**Supplementary Note: Sequence variants of an antibody Fv directed at an SS18-family protein from Echinococcus**

The site considered here poses a mixed chemical problem. Aromatic and aliphatic side chains, which favor burial against other nonpolar groups, lie among acidic and basic residues, which favor partners of opposite charge. A binder must satisfy both kinds at once. The target was the synovial sarcoma associated SS18 protein from Echinococcus, possibly only one domain of it, and the binder was an antibody Fv with a heavy chain (HC) and a light chain (LC). All structures and outcomes below were computed, not measured; any effect on binding is a model's prediction.

Target sequence: MSWIIGTGEPPNKFTIGRIMDENDLLLDVINNKLAAGNFVDAASYQMVLQRNLVYLLGLSAQSKSPR

Starting Fv, HC and LC: VH: QVQLQETGGGLVQPGGSMKISCVTSGFDFELYSMSWVRQSPGKGLEWVAEIQDELDGYTTYYAPSVKGRFTVSRDDSQNMVYLQMNNLRAEDTGIYYCAQVRFGSSSLLYWGQGTTVTVSS VL: DIVLTQTPLTLPVSPGQRATISCRASQSLFKRLYNLLNWYQQKPGQPPKLLVHAGLGLASGVPARFSGSGSGTDFTLTIHPVEPEDFATYYCQQSLEYPFTFGGGTKLEIK

The predicted pose of the binder on its target:
């Protein structure tokens, strides 16, 4: 579903920025769907956003890992 | 604060050459593709060229109207993108903008103010 | 190459009215979750400004009176109500495949 997550590639210096660019788009689409009353479609896009956010949190936890 | 500034435009005769530049600040330039878009009174907006970031191999793409005559390049250490324009024609006259390409949508979020290129005898 | 046809070329409206601008693509712009069509506003003497990305997503800082709709080949930008600052030229642009292409523009004029 996400353009980045699920590709099997290890994260690199582009990963966070590219996921954030997709998240910005997802938020804007979700807001449009909600304003139009299209809640089923909005929920589908929200699931992709949630997966991206969980992935980003996982990367943050790894960067704080002990030595 | 994101800023893009084009320079190097001016008057040039048909068949001539010109190099225009775009300096950027306020974002991690090396992480983004960059595009050139031109605008003439008779044709509106025309996408001209794009250079991708290092992850995508600095790959370049060109509009058919300029392919073989224009070369886009970048210098990530200076946060600059360039457009070398050769064998210029009257129809190349216009305002040239550089713009940051967002990943995914490939929308053009941040634009410079443009530099004017005039190809005239 | 993907051709984008915008209609109308010129759209006279009065402030407070609804403006509807159409963009038709020569092939579907849908890829996975998104229609890869973007809308820009351009005022005289200024660079274009992104309004809508992926056919629907209203860019940050753009007033809620703007909305994008459509899918596949047929897209619409709607402005309601039109405000005095909205008189400008509007362009659609496809980002599905190179070379990226723009529509011819729609000039929104005061009636």
């Amino acid at each position: 579903m996400s353009w980045i997550i699920g590709t099997g590639e290890p994260p690199n210096k582009f990963t966070i920025g590219r996921i954030m660019d997709e998240n910005d788009l997802l938020l804007d689409v979700i807001n449009n769907k909600l304003a139009a009353g299209n809640f089923v479609d909005a929920a589908s896009y929200q699931m992709v956003l949630q997966r991206n956010l969980v992935y980003l949190l996982g990367l943050s936890a790894q960067s704080k890992s002990p030595r | 604060q994101v800023q893009l500034q084009e320079t190097g435009g001016g008057l040039v005769q048909p068949g001539g050459s010109m190099k225009i530049s775009c300096v950027t600040s306020g974002f991690d330039f090396e992480l983004y593709s960059m595009s050139w878009v031109r605008q003439s009174p008779g044709k509106g907006l025309e996408w001209v060229a794009e250079i991708q970031d290092e992850l995508d191999g600095y790959t370049t793409y060109y509009a058919p109207s300029v392919k073989g005559r224009f070369t886009v390049s970048r210098d990530d250490s200076q946060n600059m993108v360039y457009l070398q324009m050769n064998n210029l024609r009257a129809e190349d006259t216009g305002i040239y903008y550089c713009a940051q390409v967002r990943f995914g949508s490939s929308s053009l979020l941040y634009w410079g103010q443009g530099t004017t290129v005039t190809v005239s005898s | 190459d993907i051709v984008l046809t915008q209609t109308p070329l010129t759209l006279p409206v009065s402030p407070g009215q609804r403006a509807t601008i159409s963009c038709r693509a020569s092939q579907s712009l849908f890829k996975r979750l998104y229609n890869l069509l973007n809308w820009y506003q351009q005022k005289p003497g200024q660079p274009p400004k992104l309004l809508v990305h992926a056919g629907l997503g209203l860019a940050s800082g753009v007033p809620a009176r703007f909305s994008g709709s459509g899918s596949g080949t047929d897209f619409t930008l709607t402005i309601h109500p039109v405000e005095p600052e909205d008189f400008a030229t509007y362009y659609c642009q496809q980002s599905l495949e190179y070379p990226f292409t723009f529509g011819g523009g729609t000039k929104l004029e005061i009636k």

Residues were numbered sequentially along each chain as shown, not by an antibody scheme. In the starting model, HC L31, D53 and L55 lay against target F14, while HC D53 and D56 formed salt bridges with target R18. HC R102 paired with target D21 and D24, and HC F103 lay near target W3, I4, R18 and D21. On the other side, LC L33 and Y34 met target Y45, LC Y34 and H53 met target L25, and LC L56 met target N32. Each variant below carried its mutations on the incumbent, the best-ranked design at that point.

1. Judged against the incumbent, here the starting Fv, LC L56Y was predicted to confer essentially no change in binding to the target. L56, in CDR-L2, had contacted target N32 and made a backbone H-bond to it. Y56 lost that bond but spread over target V29, N32 and K33. The wider contact of the larger ring may have offset the lost bond. The starting Fv remained the incumbent.

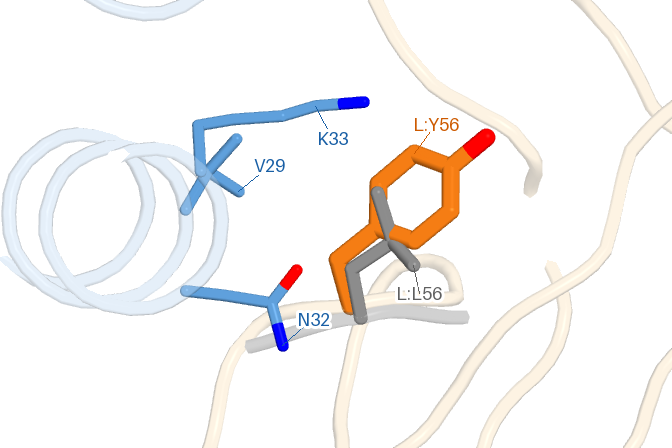
Close-up of LC L56Y, with the old side chain in gray, the new one in orange and target residues V29, N32 and K33 in blue. Here and below, any dashes link polar atoms that lie close in one sampled model; only those that persist from model to model count as bonds in the text.

2. What was modeled in this case was LC L56V, again on the starting Fv, and it was predicted to enhance binding to the target. V56 touched target V29 and N32, and the backbone H-bond to N32 was no longer seen. Elsewhere, HC Y32 gained an H-bond to target D21. A compact nonpolar side chain plausibly suits V29, but Y56 had reached V29 too, so the local contacts do not fully explain the result. L56V was carried forward.

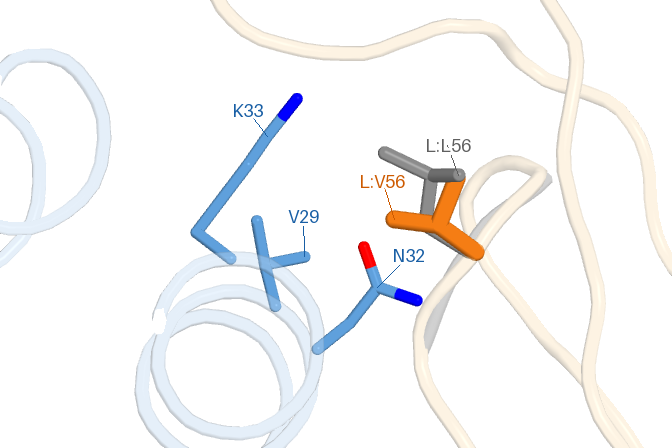
Close-up of LC L56V beside target residues V29, N32 and K33.

3. What HC L55Y produced, where the target was concerned, was tighter predicted binding. L55, in CDR-H2, had rested on target F14 and R18. Y55 kept both and added target N12 and T15. The likely reason is size and aromaticity: a broad ring can cover F14 while its edges reach more polar neighbors. L55Y joined the incumbent.

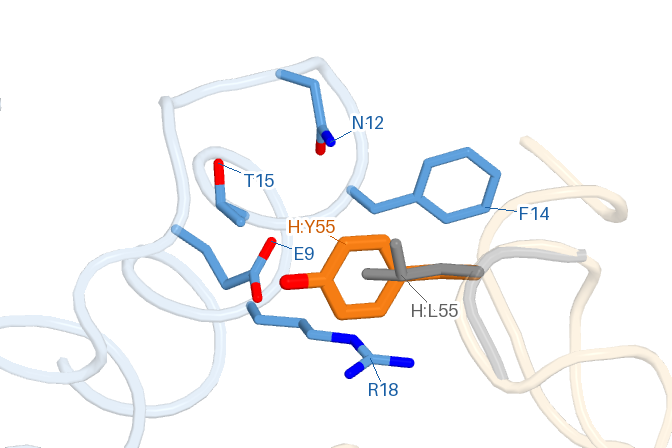
Close-up of HC L55Y among target residues E9, N12, F14, T15 and R18.

4. The next variant was this binder carrying HC D53G, which was predicted to underperform the incumbent in binding the target. D53, in CDR-H2, had lain against target F14 and held a salt bridge with target R18. G53 made no steady contact with the target. HC E54 moved onto F14, but HC L31 lost its contact with target K13. Removing the negative charge that had faced R18 probably accounts for much of the loss. The incumbent was unchanged.

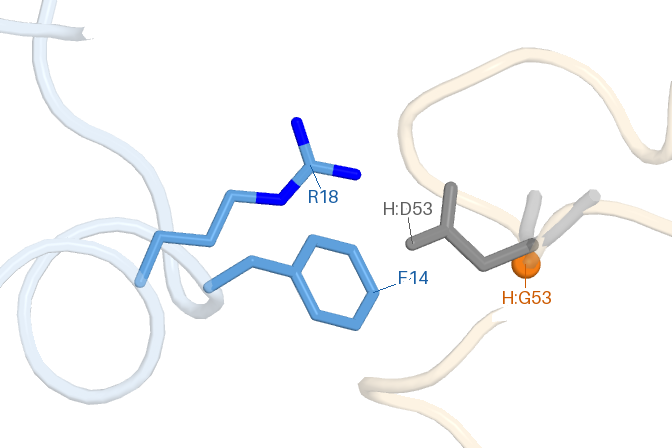
Close-up of HC D53G near target residues F14 and R18.

5. Judged against the incumbent, the triple variant HC L31T, LC V56A and LC G57N was predicted to confer greatly diminished binding to the target. Before the change, L31 in CDR-H1 had covered target K13 and F14, V56 had contacted target V29 and N32 with a backbone H-bond to N32, and G57 had only grazed target D28 and V29. The model gave no reliable placement for the variant, so its new contacts cannot be read. Two of the mutations trimmed nonpolar surface, which may have contributed, but the three effects cannot be separated. The incumbent stood.

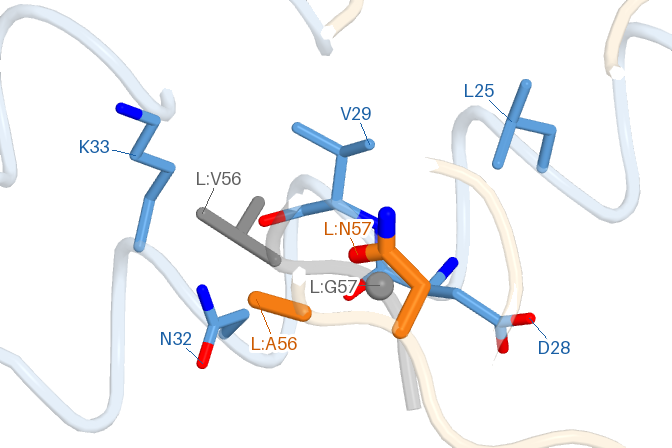
Close-up of LC V56A and G57N near target residues L25, D28, V29, N32 and K33.

6. What was modeled in this case was LC G57K alone, and it was predicted to impair binding to the target severely. G57, in CDR-L2, had made only slight contact with target D28 and V29. Once more the variant's pose was too uncertain to interpret. Lysine could in principle have paired with D28, so opposite charge was evidently not enough in the model; the bulk of the long side chain may have been the difficulty. The incumbent was retained.

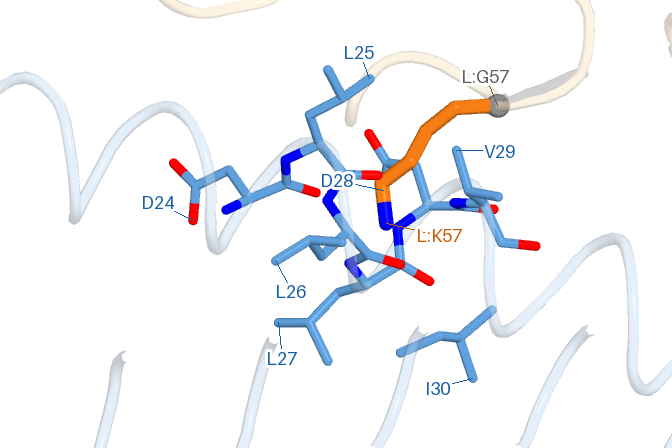
Close-up of LC G57K, laid onto the earlier design's pose, with target residues D24, L25, L26, L27, D28, V29 and I30.

7. What HC G104F produced, where the target was concerned, was tighter predicted binding. G104, in CDR-H3, had made only marginal contact with target W3 and L25. F104 lay firmly against target W3, R18 and E22, and LC Y34 also came to rest on E22. In exchange, HC Y32 lost its contacts with target D21, and HC Y55 lost target N12. The new aromatic surface beside W3 is a reasonable explanation for the gain. G104F was carried forward.

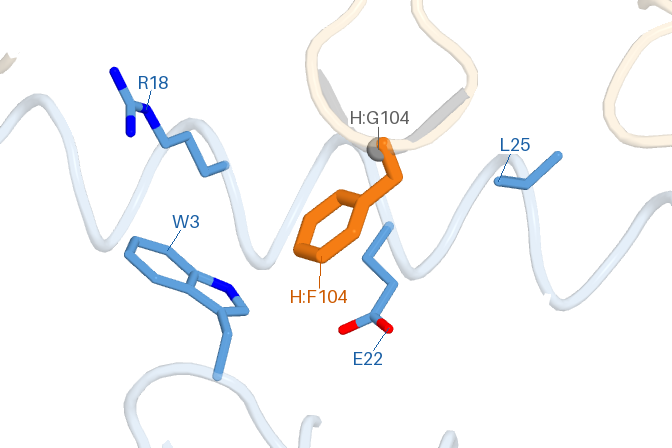
Close-up of HC G104F near target residues W3, R18, E22 and L25.

8. The next variant was this binder carrying HC R102T, which was predicted to underperform the incumbent by a wide margin in binding the target. R102, in CDR-H3, had formed a salt bridge with target D21. T102 came near only target S60, and the whole pose shifted. Contacts from HC E30 and L31 to target K13, and from HC D53 to target F14, were lost as well. Threonine has no charge to offer D21, which may have destabilized the original arrangement. The incumbent was kept.

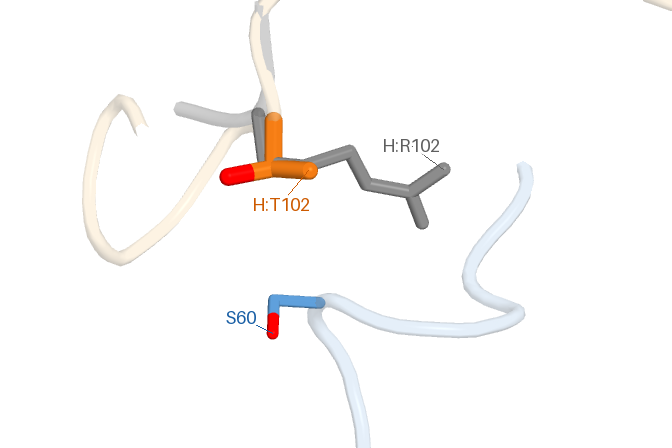
Close-up of HC R102T near target residue S60, with the old binder laid onto the new pose.

9. Judged against the incumbent, the triple variant HC D53F, HC F103K and LC L33I was predicted to confer diminished binding to the target. F53 kept target F14 but gave up the salt bridge with target R18. K103, in CDR-H3, contacted target G17, R18 and D21 and made a backbone H-bond to R18. I33, in CDR-L1, preserved the contacts of L33 with target Y45 and V48. HC E30 lost its salt bridge with target K13, while HC R102 gained one with target D24. Placing a positive lysine beside R18 and removing an acid there both look unfavorable, but their shares were not isolated. The incumbent remained.

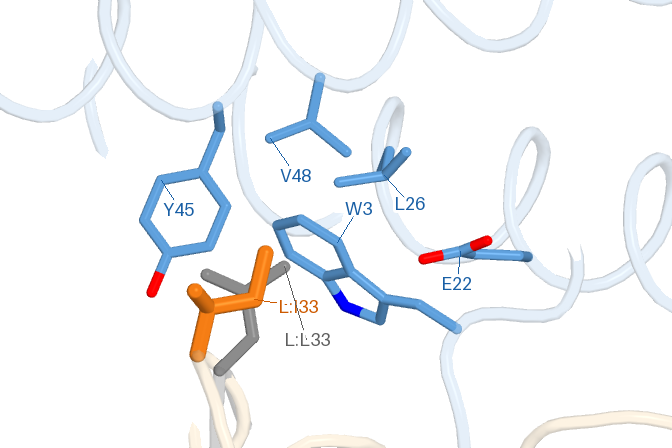
Close-up of LC L33I near target residues W3, E22, L26, Y45 and V48.

10. What was modeled in this case was HC L31R, and it was predicted to impair binding to the target. L31 had covered target K13 and F14; R31 kept F14 but lost K13. HC Y32 regained its contacts with target D21 and HC Y55 regained target N12, though Y55 lost T15. Repulsion between arginine and the like-charged K13 is the probable cause. The incumbent was unchanged.

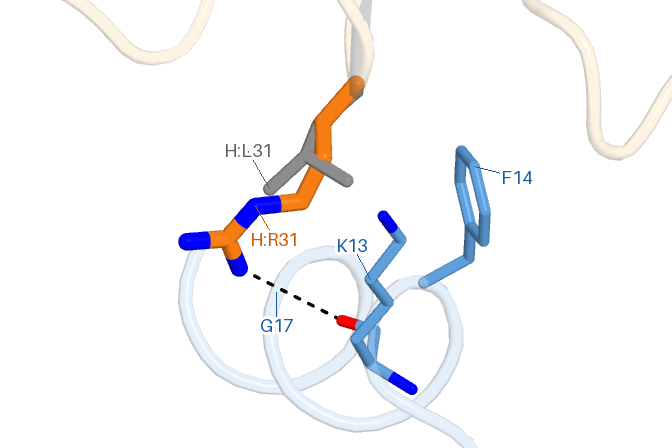
Close-up of HC L31R near target residues K13, F14 and G17.

11. What the triple variant HC V101T, S106R and L109K produced, where the target was concerned, was tighter predicted binding. All three positions lie in CDR-H3, and none made steady contact with the target before or after mutation. Elsewhere, HC Y32 regained its H-bond and contact with target D21, and HC Y55 regained N12. The same gains had accompanied the weaker L31R variant, so they do not explain the improvement, nor can it be assigned to any one mutation. All three were carried forward.

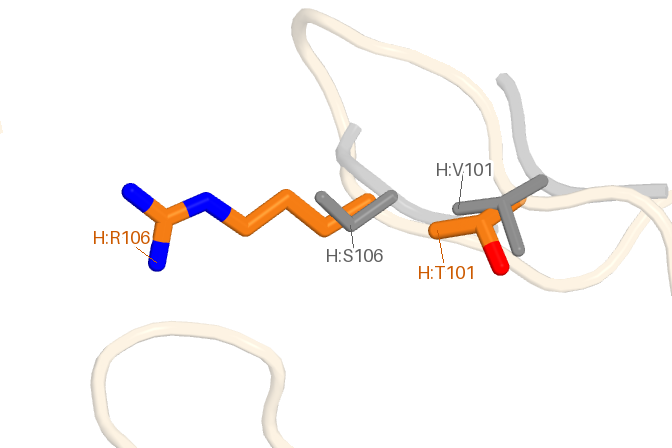
Close-up of HC V101T and S106R, with no target residue close enough to be drawn.

12. The next variant was this binder carrying HC E30Y, HC F104N and LC H53F, which was predicted to underperform the incumbent by a wide margin in binding the target. Y30, in CDR-H1, exchanged a salt bridge with target K13 for contact with target F14. N104 gained H-bonds to target R18 and D21 but lost the nonpolar contact with target W3. F53, a light-chain framework residue, kept target L25 but lost the H-bond to target D28. Polar and charged partners were thus given up at two positions and aromatic surface at a third; the individual costs are unknown. The incumbent stood.

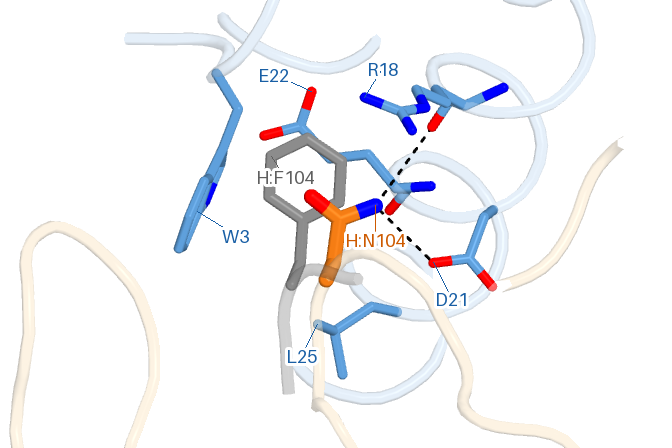
Close-up of HC F104N near target residues W3, R18, D21, E22 and L25.

13. Judged against the incumbent, HC R102N was predicted to confer diminished binding to the target. The salt bridge between R102 and target D21 disappeared, and N102 made only slight contact with D21. Asparagine is polar but shorter and uncharged, a likely reason for the loss. The drop was less severe than with R102T. The incumbent was retained.

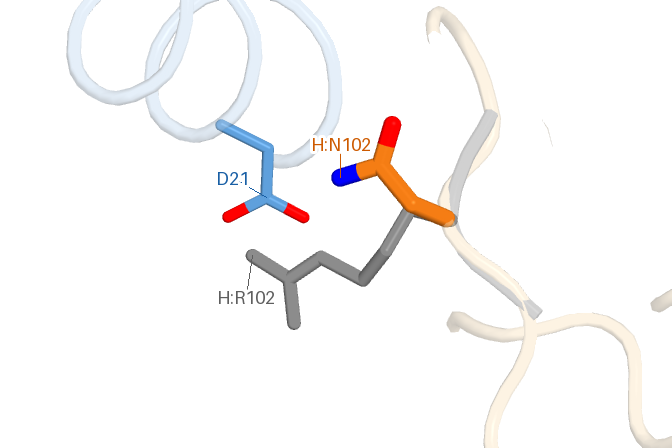
Close-up of HC R102N near target residue D21.

14. What was modeled in this case was LC L33N, and it was predicted to impair binding to the target. N33 kept the backbone H-bond to target Y45 but lost the contact of L33 with target V48. HC R102 gained a salt bridge with target D24, and HC F103 and F104 gained backbone H-bonds to target D21, while HC Y32 lost D21 and LC Y34 lost E22. A polar side chain is probably a poor match for V48. The incumbent remained.

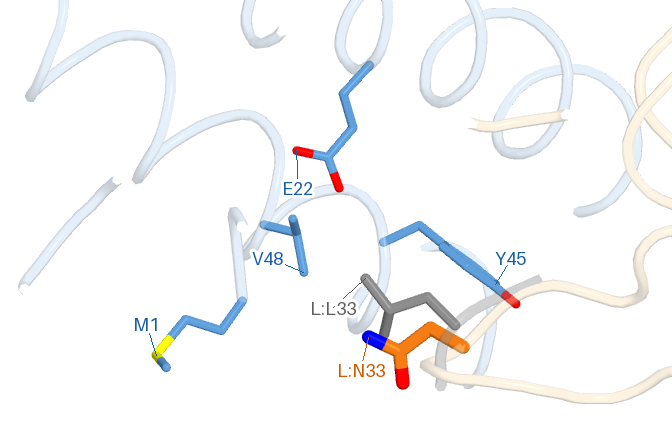
Close-up of LC L33N near target residues M1, E22, Y45 and V48.

15. What HC D56N produced, where the target was concerned, was weaker predicted binding. D56, in CDR-H2, had formed a salt bridge with target R18; N56 retained only an H-bond to it. HC F103 and F104 gained backbone H-bonds to target D21, but HC Y32 lost D21 and HC Y55 lost N12. The loss of negative charge opposite R18 fits the result. The incumbent was kept.

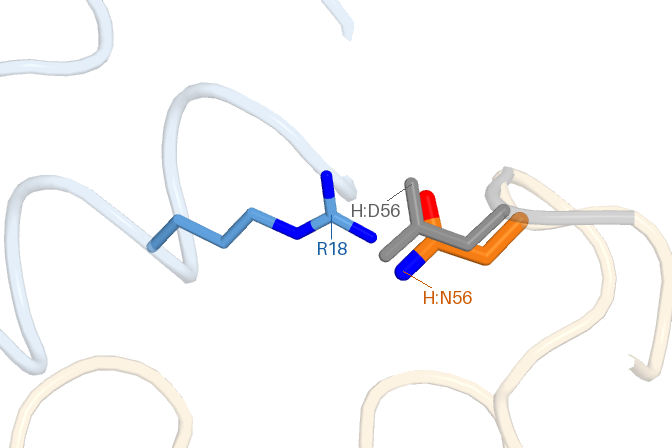
Close-up of HC D56N near target residue R18.

16. The next variant was this binder carrying LC L58F, which was predicted to underperform the incumbent in binding the target. L58, in CDR-L2, had only brushed target D28, and F58 made similarly slight contact with D28 and N32. LC V56 lost target V29 and HC Y32 lost D21, although LC L33 gained Y45. The larger ring may have disturbed its surroundings while adding little contact of its own. The incumbent was unchanged.

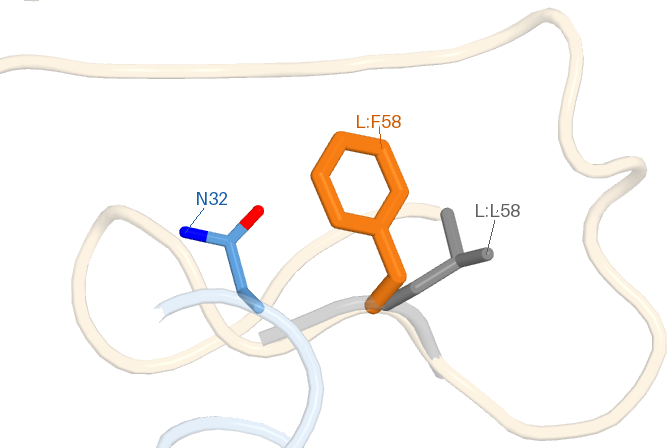
Close-up of LC L58F near target residue N32.

The best-ranked design overall was therefore the variant from paragraph 11, which combined LC L56V with HC L55Y, G104F, V101T, S106R and L109K. It was predicted to bind far better than the starting Fv, with a confidently modeled interface.

Final Fv, HC and LC: VH: QVQLQETGGGLVQPGGSMKISCVTSGFDFELYSMSWVRQSPGKGLEWVAEIQDEYDGYTTYYAPSVKGRFTVSRDDSQNMVYLQMNNLRAEDTGIYYCAQTRFFSRSLKYWGQGTTVTVSS VL: DIVLTQTPLTLPVSPGQRATISCRASQSLFKRLYNLLNWYQQKPGQPPKLLVHAGVGLASGVPARFSGSGSGTDFTLTIHPVEPEDFATYYCQQSLEYPFTFGGGTKLEIK

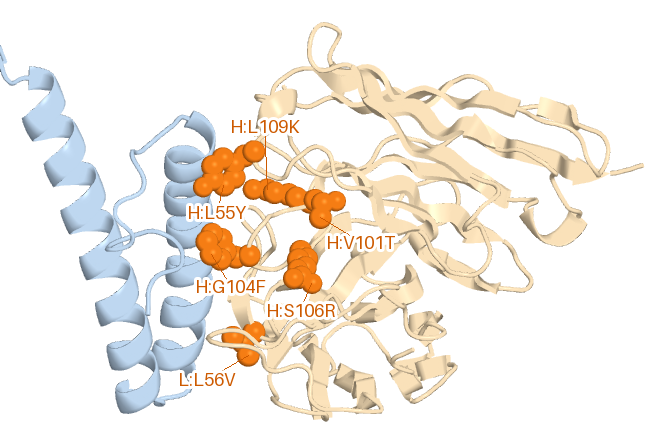
The whole final complex, with the target in pale blue, the binder in pale orange and the side chains that differ from the start as orange spheres.

Taken together, the predictions favored a binder that matched charge and nonpolar surface position by position. Target R18 called for acids at HC 53 and 56: glycine at 53 and asparagine at 56 each lowered the predicted ranking. Target D21 called for arginine at HC 102, where neither threonine nor asparagine sufficed. Target F14 and its neighbors favored a broad aromatic at HC 55, and target W3 favored one at HC 104, although the evidence against asparagine there came from a combined variant. HC 31 was best left nonpolar, since arginine beside target K13 was unfavorable. On the light chain, leucine at 33 suited target V48 better than asparagine, and valine was the best side chain tried at 56. LC 57 was best left as glycine, because lysine was strongly disfavored, and LC 58 gained nothing from a larger ring. Keeping HC E30 and LC H53 also seems prudent, though their replacements were tested only together. The benefit of the changes at HC 101, 106 and 109 remains unexplained by contacts and is best treated as belonging to the set.